# Designing an antibody against a seed-plant RNase E/G domain protein

The target is an RNA-binding protein AU-1/Ribonuclease E/G domain-containing protein from Spermatophyta: MFGQGTSQEKAILDVNLEAAKQIARELRLRDIGGIIVVDFIDMTDDSNKRLIYEEMKKAVEKDRSTVGVSELSKLGLMEITRKRVMCY

The starting antibody Fv is: VH: EVQLVESGGDLVKPGGSLKLSCAASGFKISLIAMSWVRQTPDKRLEWVATISPIGDNTYYPDTVKGRFTISRDNAKNTLYLQMSSLKSEDTAMYYCTRVKYIFNFFPIHFYYWGQGTSVTVSS VL: NIMMTQSPSSLAVSAGEKVTMNCKSSQSLLSSTNGKNSLAWYQQKPGQSPKLLIYWNFIRKSGVPDRFTGSGSGTDFTLTISSVQTEDLAVYYCHQSLSPSSNTFGGGTKLEIK

Co-folded model of the target and the binder:
Amino acid sequence: MFGQGTSQEKAILDVNLEAAKQIARELRLRDIGGIIVVDFIDMTDDSNKRLIYEEMKKAVEKDRSTVGVSELSKLGLMEITRKRVMCY
Amino acid sequence: EVQLVESGGDLVKPGGSLKLSCAASGFKISLIAMSWVRQTPDKRLEWVATISPIGDNTYYPDTVKGRFTISRDNAKNTLYLQMSSLKSEDTAMYYCTRVKYIFNFFPIHFYYWGQGTSVTVSS
Amino acid sequence: NIMMTQSPSSLAVSAGEKVTMNCKSSQSLLSSTNGKNSLAWYQQKPGQSPKLLIYWNFIRKSGVPDRFTGSGSGTDFTLTISSVQTEDLAVYYCHQSLSPSSNTFGGGTKLEIK
């Protein structure tokens, strides 16, 4: 990514990629279930939106539960579905 | 696209109650965090409430805790602020905001703002 | 409670000039969770609602001109407008949001265009 607008787009991508990793960790550690919607920082580059999706898919692989992850919508929203592991 | 329209602002006496509404369009309020922010007559901005979609957690500053309640009706796509025990210092323009916030990871950003509804608390 | 102090309270400049305004917090805004400063800047033009300009100190919201730049770290932050335009007449507020239960605005800096 080059230029000033490109440099900011790179910074946003880096933040969103880190967010994906941390969200996946929090879902696992807190055993959060149901439908979770993530409102990532807006991006203009569709290839970067794809990178966020792939990062989230990778980040949830080590979860004991099956986790569904959607691609980012046109509004920049990602839907995550997770079943809680601990049920009583 | 995204629109937030507040209503319910009024003139009330001290000790009174008032319920503000915020009609949202262009997104579902059940899916993301929402907040109320007020602007006092001296133009200072003060956050007054946040509701998170994850865990349905609510947050308030000490200045309004116990007196104000943020809530939402997902079927009507409407956010509410129930205010009670109103004081003259609650006089302000009240803004509904769409917030970017997830747990402690994204700090609260007031990403979209409505036009506001005016509340005056006066004898 | 984190106090946010803005300076100056007001200033007037000619179009095309560079403007800086400052925001100081009573404690560090560096988040231990993500290593970023939880500092934002808002613009409120006369008769309008506030609008988000910059968040995480450096990131401009979509549609914000690149003449707006945030800088600083920890407790001392600066908003710079590299070449002021007439439409930049507004009050500018800094805001901290280090935790979901504690977020506060500065008192604002009023920018006037001569």

The site spans a target helix (Gln8 to Arg30), a strand (Ile36 to Asp39) and nearby loops, mixing hydrophobic residues with acidic Asp39 and Asp42. All structures and outcomes here are computed, not measured. Numbering is sequential along each chain. The baseline is the best design so far, initially the starting Fv.

## 1. Heavy-chain Lys100Tyr/Ile102Val

Is this variant predicted to bind worse than the baseline?

Result: Yes, far worse, with no reliable pose. In CDR-H3, Lys100 forms salt bridges with target Asp39 and Asp42, while Ile102 rests against target Ile23 and Val38. Losing the charge and shortening the hydrophobic side chain may both hurt.

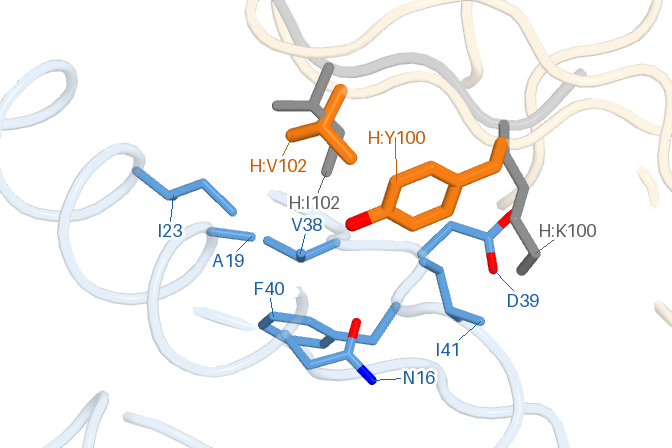
Heavy-chain Lys100Tyr/Ile102Val near target Ile23, Val38 and Asp39, with old side chains gray, new ones orange and target residues blue. Dashes in these pictures mark polar contacts in a single prediction; the text goes by what most predictions agree on, which may be fewer bonds.

## 2. Heavy-chain Gly26Asp/Leu31Asn, light-chain Phe58Lys

Would this swap improve predicted binding?

Result: No, it is a setback, and the antibody cannot be placed confidently. Leu31 in CDR-H1 lies against target Val37, which polar asparagine probably suits less. Gly26 and Phe58 only graze target Leu75 and Gln8, respectively.

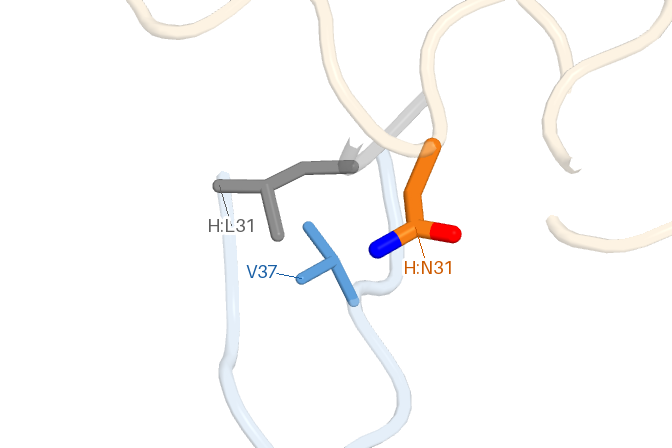
Heavy-chain Leu31Asn beside target Val37.

## 3. Heavy-chain Phe103Gln/Tyr111Asp, light-chain Phe58Tyr

How do these substitutions change predicted affinity?

Result: They lower it sharply, leaving the pose uncertain. Glutamine removes the ring that meets target Glu26, Arg30 and Ile32. Tyr111 hydrogen-bonds to target Asp42, which an aspartate could instead repel.

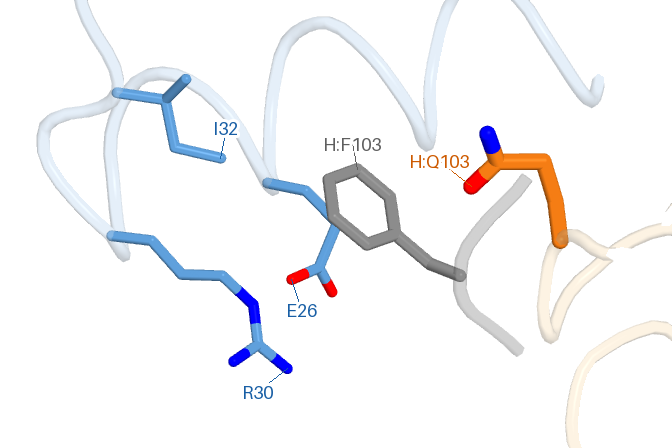
Heavy-chain Phe103Gln with target Glu26, Arg30 and Ile32.

## 4. Heavy-chain Arg98Val/Phe105Tyr

What happens to modelled recognition of the target?

Result: It suffers greatly, and no dependable pose emerges. Valine cannot keep Arg98's salt bridge to target Asp39. Tyrosine adds a hydroxyl, possibly hard to accommodate, where Phe105 contacts target Glu18, Ala19 and Gln22.

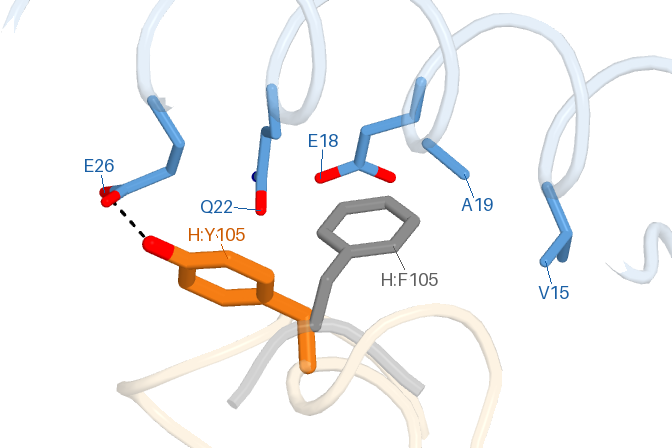
Heavy-chain Phe105Tyr near target Glu18, Ala19 and Gln22.

## 5. Heavy-chain Phe103Ile, light-chain Phe58Lys

Is this variant expected to bind worse than the baseline?

Result: Yes, and its placement is unresolved. Isoleucine stays hydrophobic but may not span target Glu26, Arg30 and Ile32 as the ring does. Phe58Lys also appears in design 2, so it could contribute.

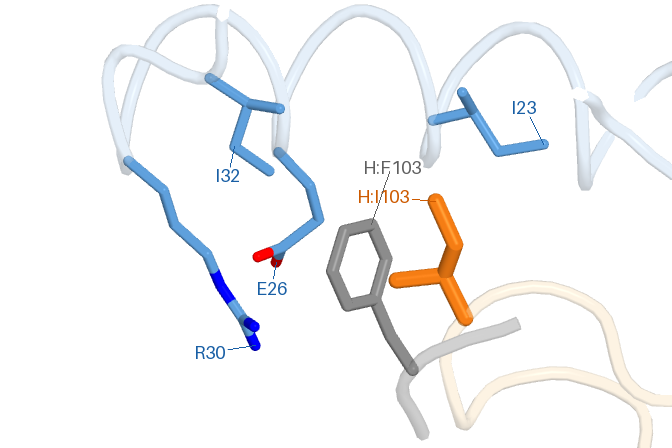
Heavy-chain Phe103Ile among target Ile23, Glu26, Arg30 and Ile32.

## 6. Heavy-chain Leu31Trp, light-chain Tyr55Lys/Arg60Thr

Would adopting this variant improve modelled binding?

Result: No, it is a step back, without a trustworthy pose. Tryptophan may crowd target Val37, and lysine replaces a framework ring that covers target Ile41. Arg60 bonds to target Gln8 through its backbone, which threonine could in principle also do.

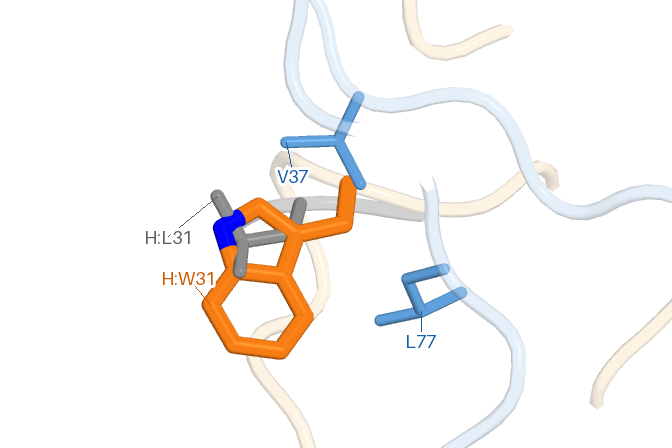
Heavy-chain Leu31Trp near target Val37 and Leu77.

## 7. Heavy-chain Gly26Ala/Ile54Lys/Ile102Leu

How does computed affinity respond?

Result: It falls, and the binding geometry is unclear. Lysine puts a charge where Ile54 in CDR-H2 meets hydrophobic target Ile36, a plausible mismatch. Leucine reshapes the side chain facing target Ile23 and Val38, while Gly26 has little contact to lose.

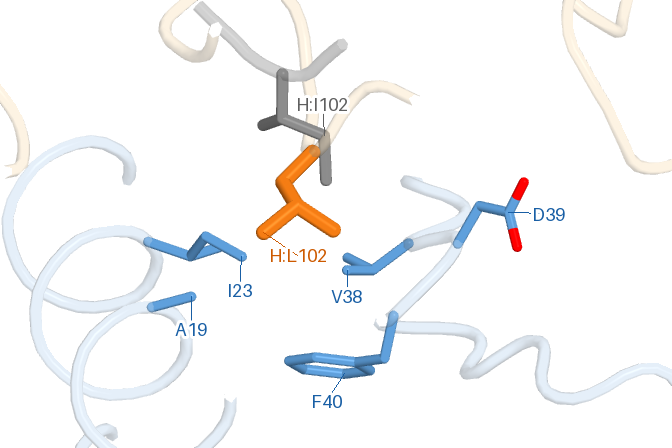
Heavy-chain Ile102Leu near target Ala19, Ile23 and Val38.

## 8. Heavy-chain Lys28Asn/Ile32Arg/Ile102Phe

What is the effect on predicted recognition?

Result: It improves greatly, and this becomes the baseline. Where Ile32 merely rests against target Asp39, Arg32 forms a salt bridge and also hydrogen-bonds to the backbone of target Leu75. Phe102 trades target Ile23 and Val38 for Val15, Ala19, Phe40 and Ile41. Position 28 makes no lasting contact either way.

The pose shifts. Heavy-chain Arg98 loses its salt bridge, Pro53 reaches target Val37, and Tyr101 pairs backbones with target Asp39. Heavy-chain Phe103 leaves target Glu26 and Arg30 and gains Ile36. Better charge pairing and hydrophobic packing may both help, though neither is isolated.

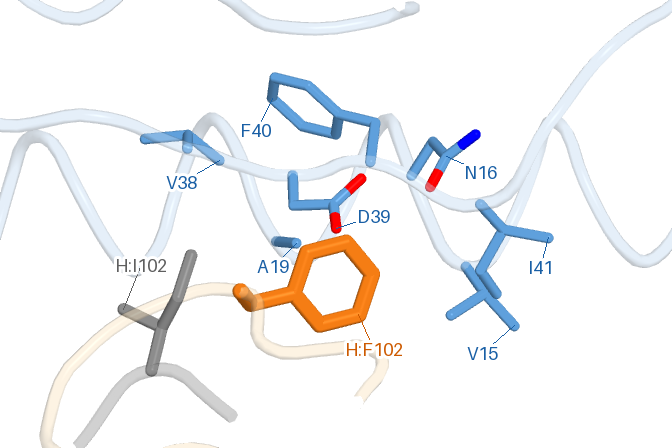
Heavy-chain Ile102Phe with target Val15, Ala19, Phe40 and Ile41.

## 9. Heavy-chain Tyr101Lys, light-chain Ile59Leu

Is this variant predicted to bind worse than the new baseline?

Result: No, it is about equivalent, so the baseline stays. Lys101 only brushes target Asp39, but heavy-chain Phe102 takes over the backbone hydrogen bond. Leu59 adds target Ala11 and Val15 to the Ile12 contact, while heavy-chain Pro53 leaves target Val37. These changes may offset one another.

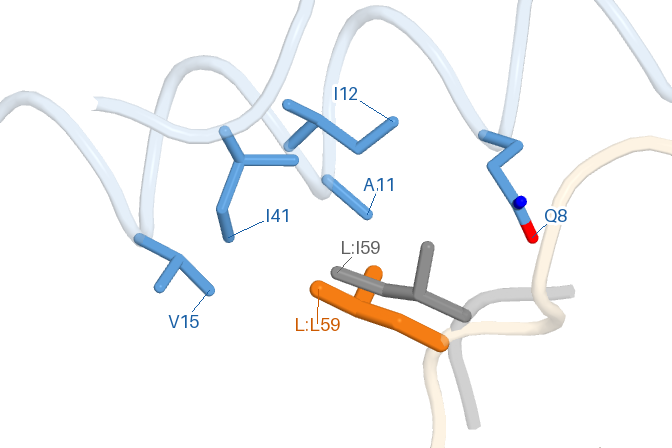
Light-chain Ile59Leu near target Ala11, Ile12 and Val15.

## 10. Heavy-chain Tyr101Phe/Phe105Leu/Phe106Leu

Would this swap improve expected binding?

Result: No, it is a large setback. Phe101 keeps the backbone bond, but neither leucine holds a steady contact. Position 105 loses target Arg30, and position 106 loses target Ala19, Gln22 and Ile23. Leucine seems too short to reach the helix here.

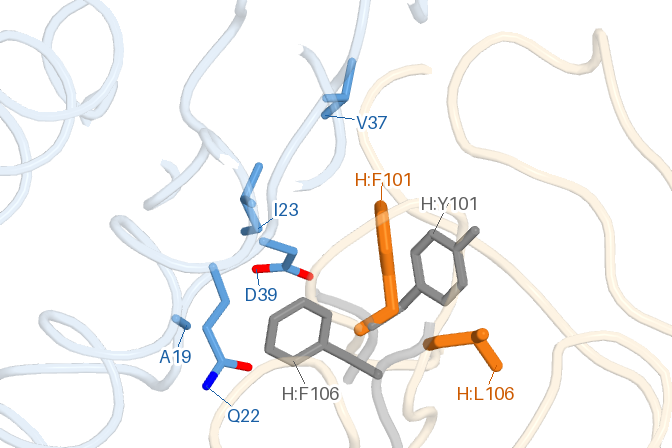
Heavy-chain Tyr101Phe/Phe106Leu with target Ala19, Gln22, Ile23 and Asp39.

## 11. Heavy-chain Phe102Tyr, light-chain Lys36Trp

How does this pair change predicted affinity?

Result: It lowers it. Tyr102 gains a hydrogen bond to target Asn16 but loses Val15, and heavy-chain Lys100 slips off target Ile41. Trp36 in CDR-L1 contacts target Asp14, Val15 and Glu18 but gives up lysine's salt bridge to Asp14. The gains apparently do not cover the losses.

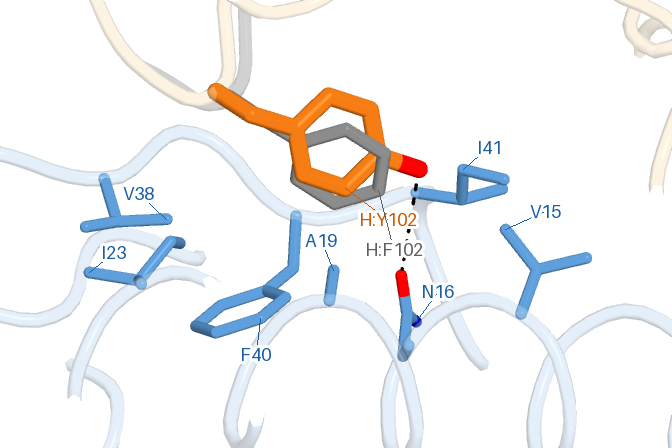
Heavy-chain Phe102Tyr near target Val15, Asn16, Phe40 and Ile41.

## 12. Heavy-chain Arg32Ile/Phe106Asn/Tyr111Phe

What does this do to modelled recognition?

Result: It suffers badly, with no convincing pose. Isoleucine cannot make Arg32's bonds to target Asp39 and Leu75, and small, polar asparagine probably cannot replace Phe106 against the helix. Tyr111 by now only skims target Asp42.

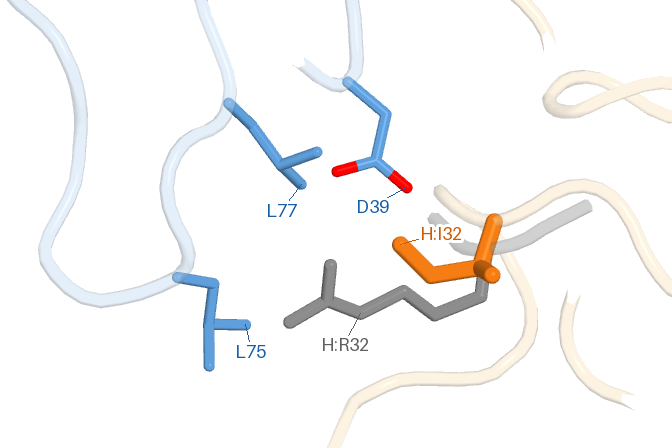
Heavy-chain Arg32Ile with target Asp39, Leu75 and Leu77.

## 13. Heavy-chain Phe103Trp, light-chain Arg60Ala

Is this variant computed to bind worse than the baseline?

Result: Yes. Trp103 keeps target Ile23, Leu27, Ile32 and Ile36 and adds Glu26, while Ala60 retains the backbone bond to target Gln8. However, heavy-chain Pro53 and Tyr101 lose their hold on target Val37 and Asp39. The larger ring may push the antibody off the strand.

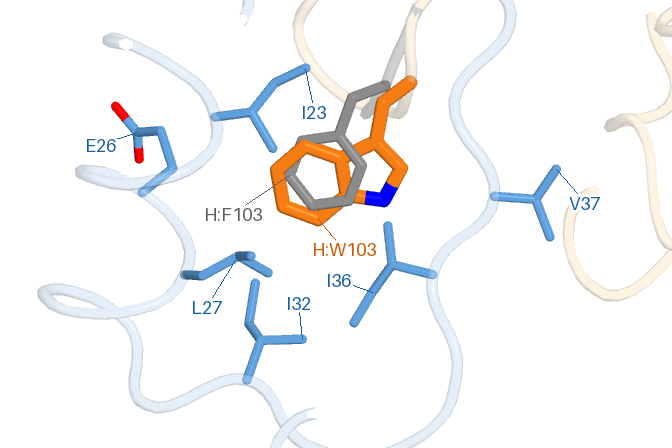
Heavy-chain Phe103Trp among target Ile23, Glu26, Leu27, Ile32 and Ile36.

## 14. Light-chain Tyr55Arg/Phe58His

Would switching to this variant improve predicted binding?

Result: No, it loses ground. Tyr55 covers target Ile41, whereas arginine only grazes Ile41 and Ile12. His58 exchanges packing against target Ala11 for a backbone hydrogen bond to Gln8. This nonpolar patch seems to suit hydrophobic rings better.

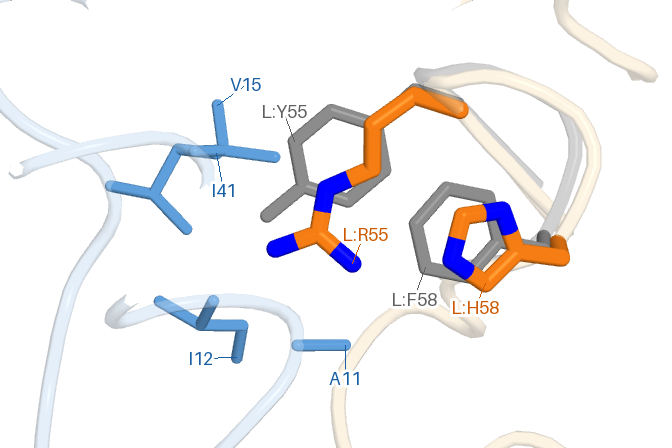
Light-chain Tyr55Arg/Phe58His with target Ala11, Ile12 and Ile41.

## 15. Heavy-chain Ile29Val/Tyr111Trp

How does expected affinity change?

Result: It rises, making this the baseline. Position 29 has no persistent target contact before or after, and Trp111 loses tyrosine's faint touch on target Asp42. The contacts do not explain the gain.

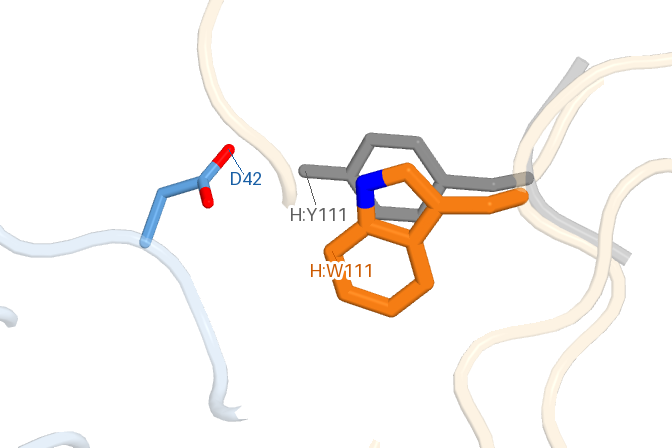
Heavy-chain Tyr111Trp and target Asp42.

## 16. Heavy-chain Leu31Lys/Asn104Gly, light-chain Ile59Leu

What is the effect on computed recognition?

Result: It suffers. Lys31 keeps leucine's contact with target Leu77 and adds a salt bridge to Glu79. Leu59 keeps target Ile12 but trades Ala11 for Gln8. Position 104 stays out of steady contact, though glycine might loosen CDR-H3. The contacts reveal no clear cause.

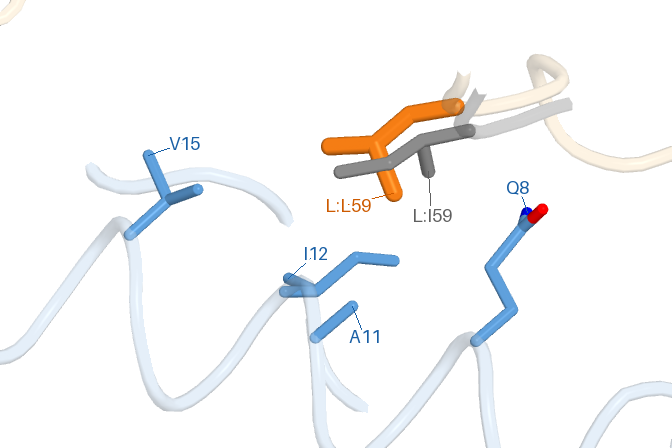
Light-chain Ile59Leu beside target Gln8, Ala11, Ile12 and Val15.

## What does this target want from a binder?

The best is design 15, carrying heavy-chain Lys28Asn/Ile29Val/Ile32Arg/Ile102Phe/Tyr111Trp. It is predicted to bind far better than the start, with a confidently modelled interface.

Its sequence is: VH: EVQLVESGGDLVKPGGSLKLSCAASGFNVSLRAMSWVRQTPDKRLEWVATISPIGDNTYYPDTVKGRFTISRDNAKNTLYLQMSSLKSEDTAMYYCTRVKYFFNFFPIHFWYWGQGTSVTVSS VL: NIMMTQSPSSLAVSAGEKVTMNCKSSQSLLSSTNGKNSLAWYQQKPGQSPKLLIYWNFIRKSGVPDRFTGSGSGTDFTLTISSVQTEDLAVYYCHQSLSPSSNTFGGGTKLEIK

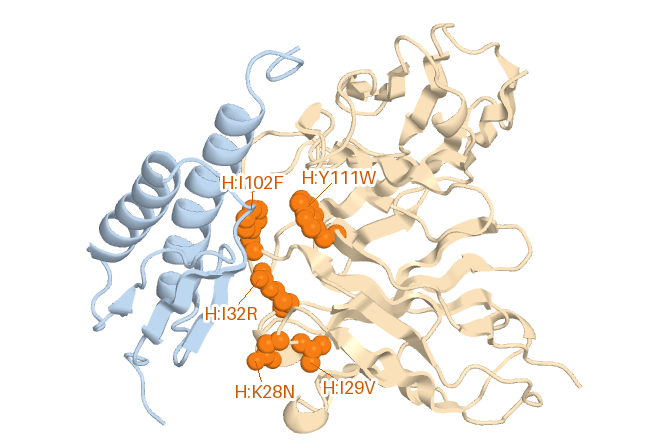
The final complex, with the target pale blue, the antibody pale orange and side chains that differ from the start as orange spheres.

The predictions favor positive side chains at heavy-chain 32 and 100, both pairing with target Asp39 and bonding to the target backbone. They also favor four CDR-H3 phenylalanines: 102 on target Val15, Ala19, Phe40 and Ile41; 103 on Ile23, Leu27, Ile32 and Ile36; 105 on Arg30; and 106 on Ala19, Gln22 and Ile23.

Around this core, the preferred contacts are largely hydrophobic. Heavy-chain Leu31 meets target Leu77, and heavy-chain Pro53 and Ile54 meet target Val37. Light-chain Tyr55, Trp56, Phe58 and Ile59 cover target Ile41, Val15, Ala11 and Ile12.

Because every design combines substitutions, individual preferences remain inferences. The predictions argue against removing the charges at target Asp39, shrinking or enlarging the four phenylalanines, and placing charged side chains on hydrophobic patches. An extra hydrogen bond or salt bridge does not guarantee better predicted binding.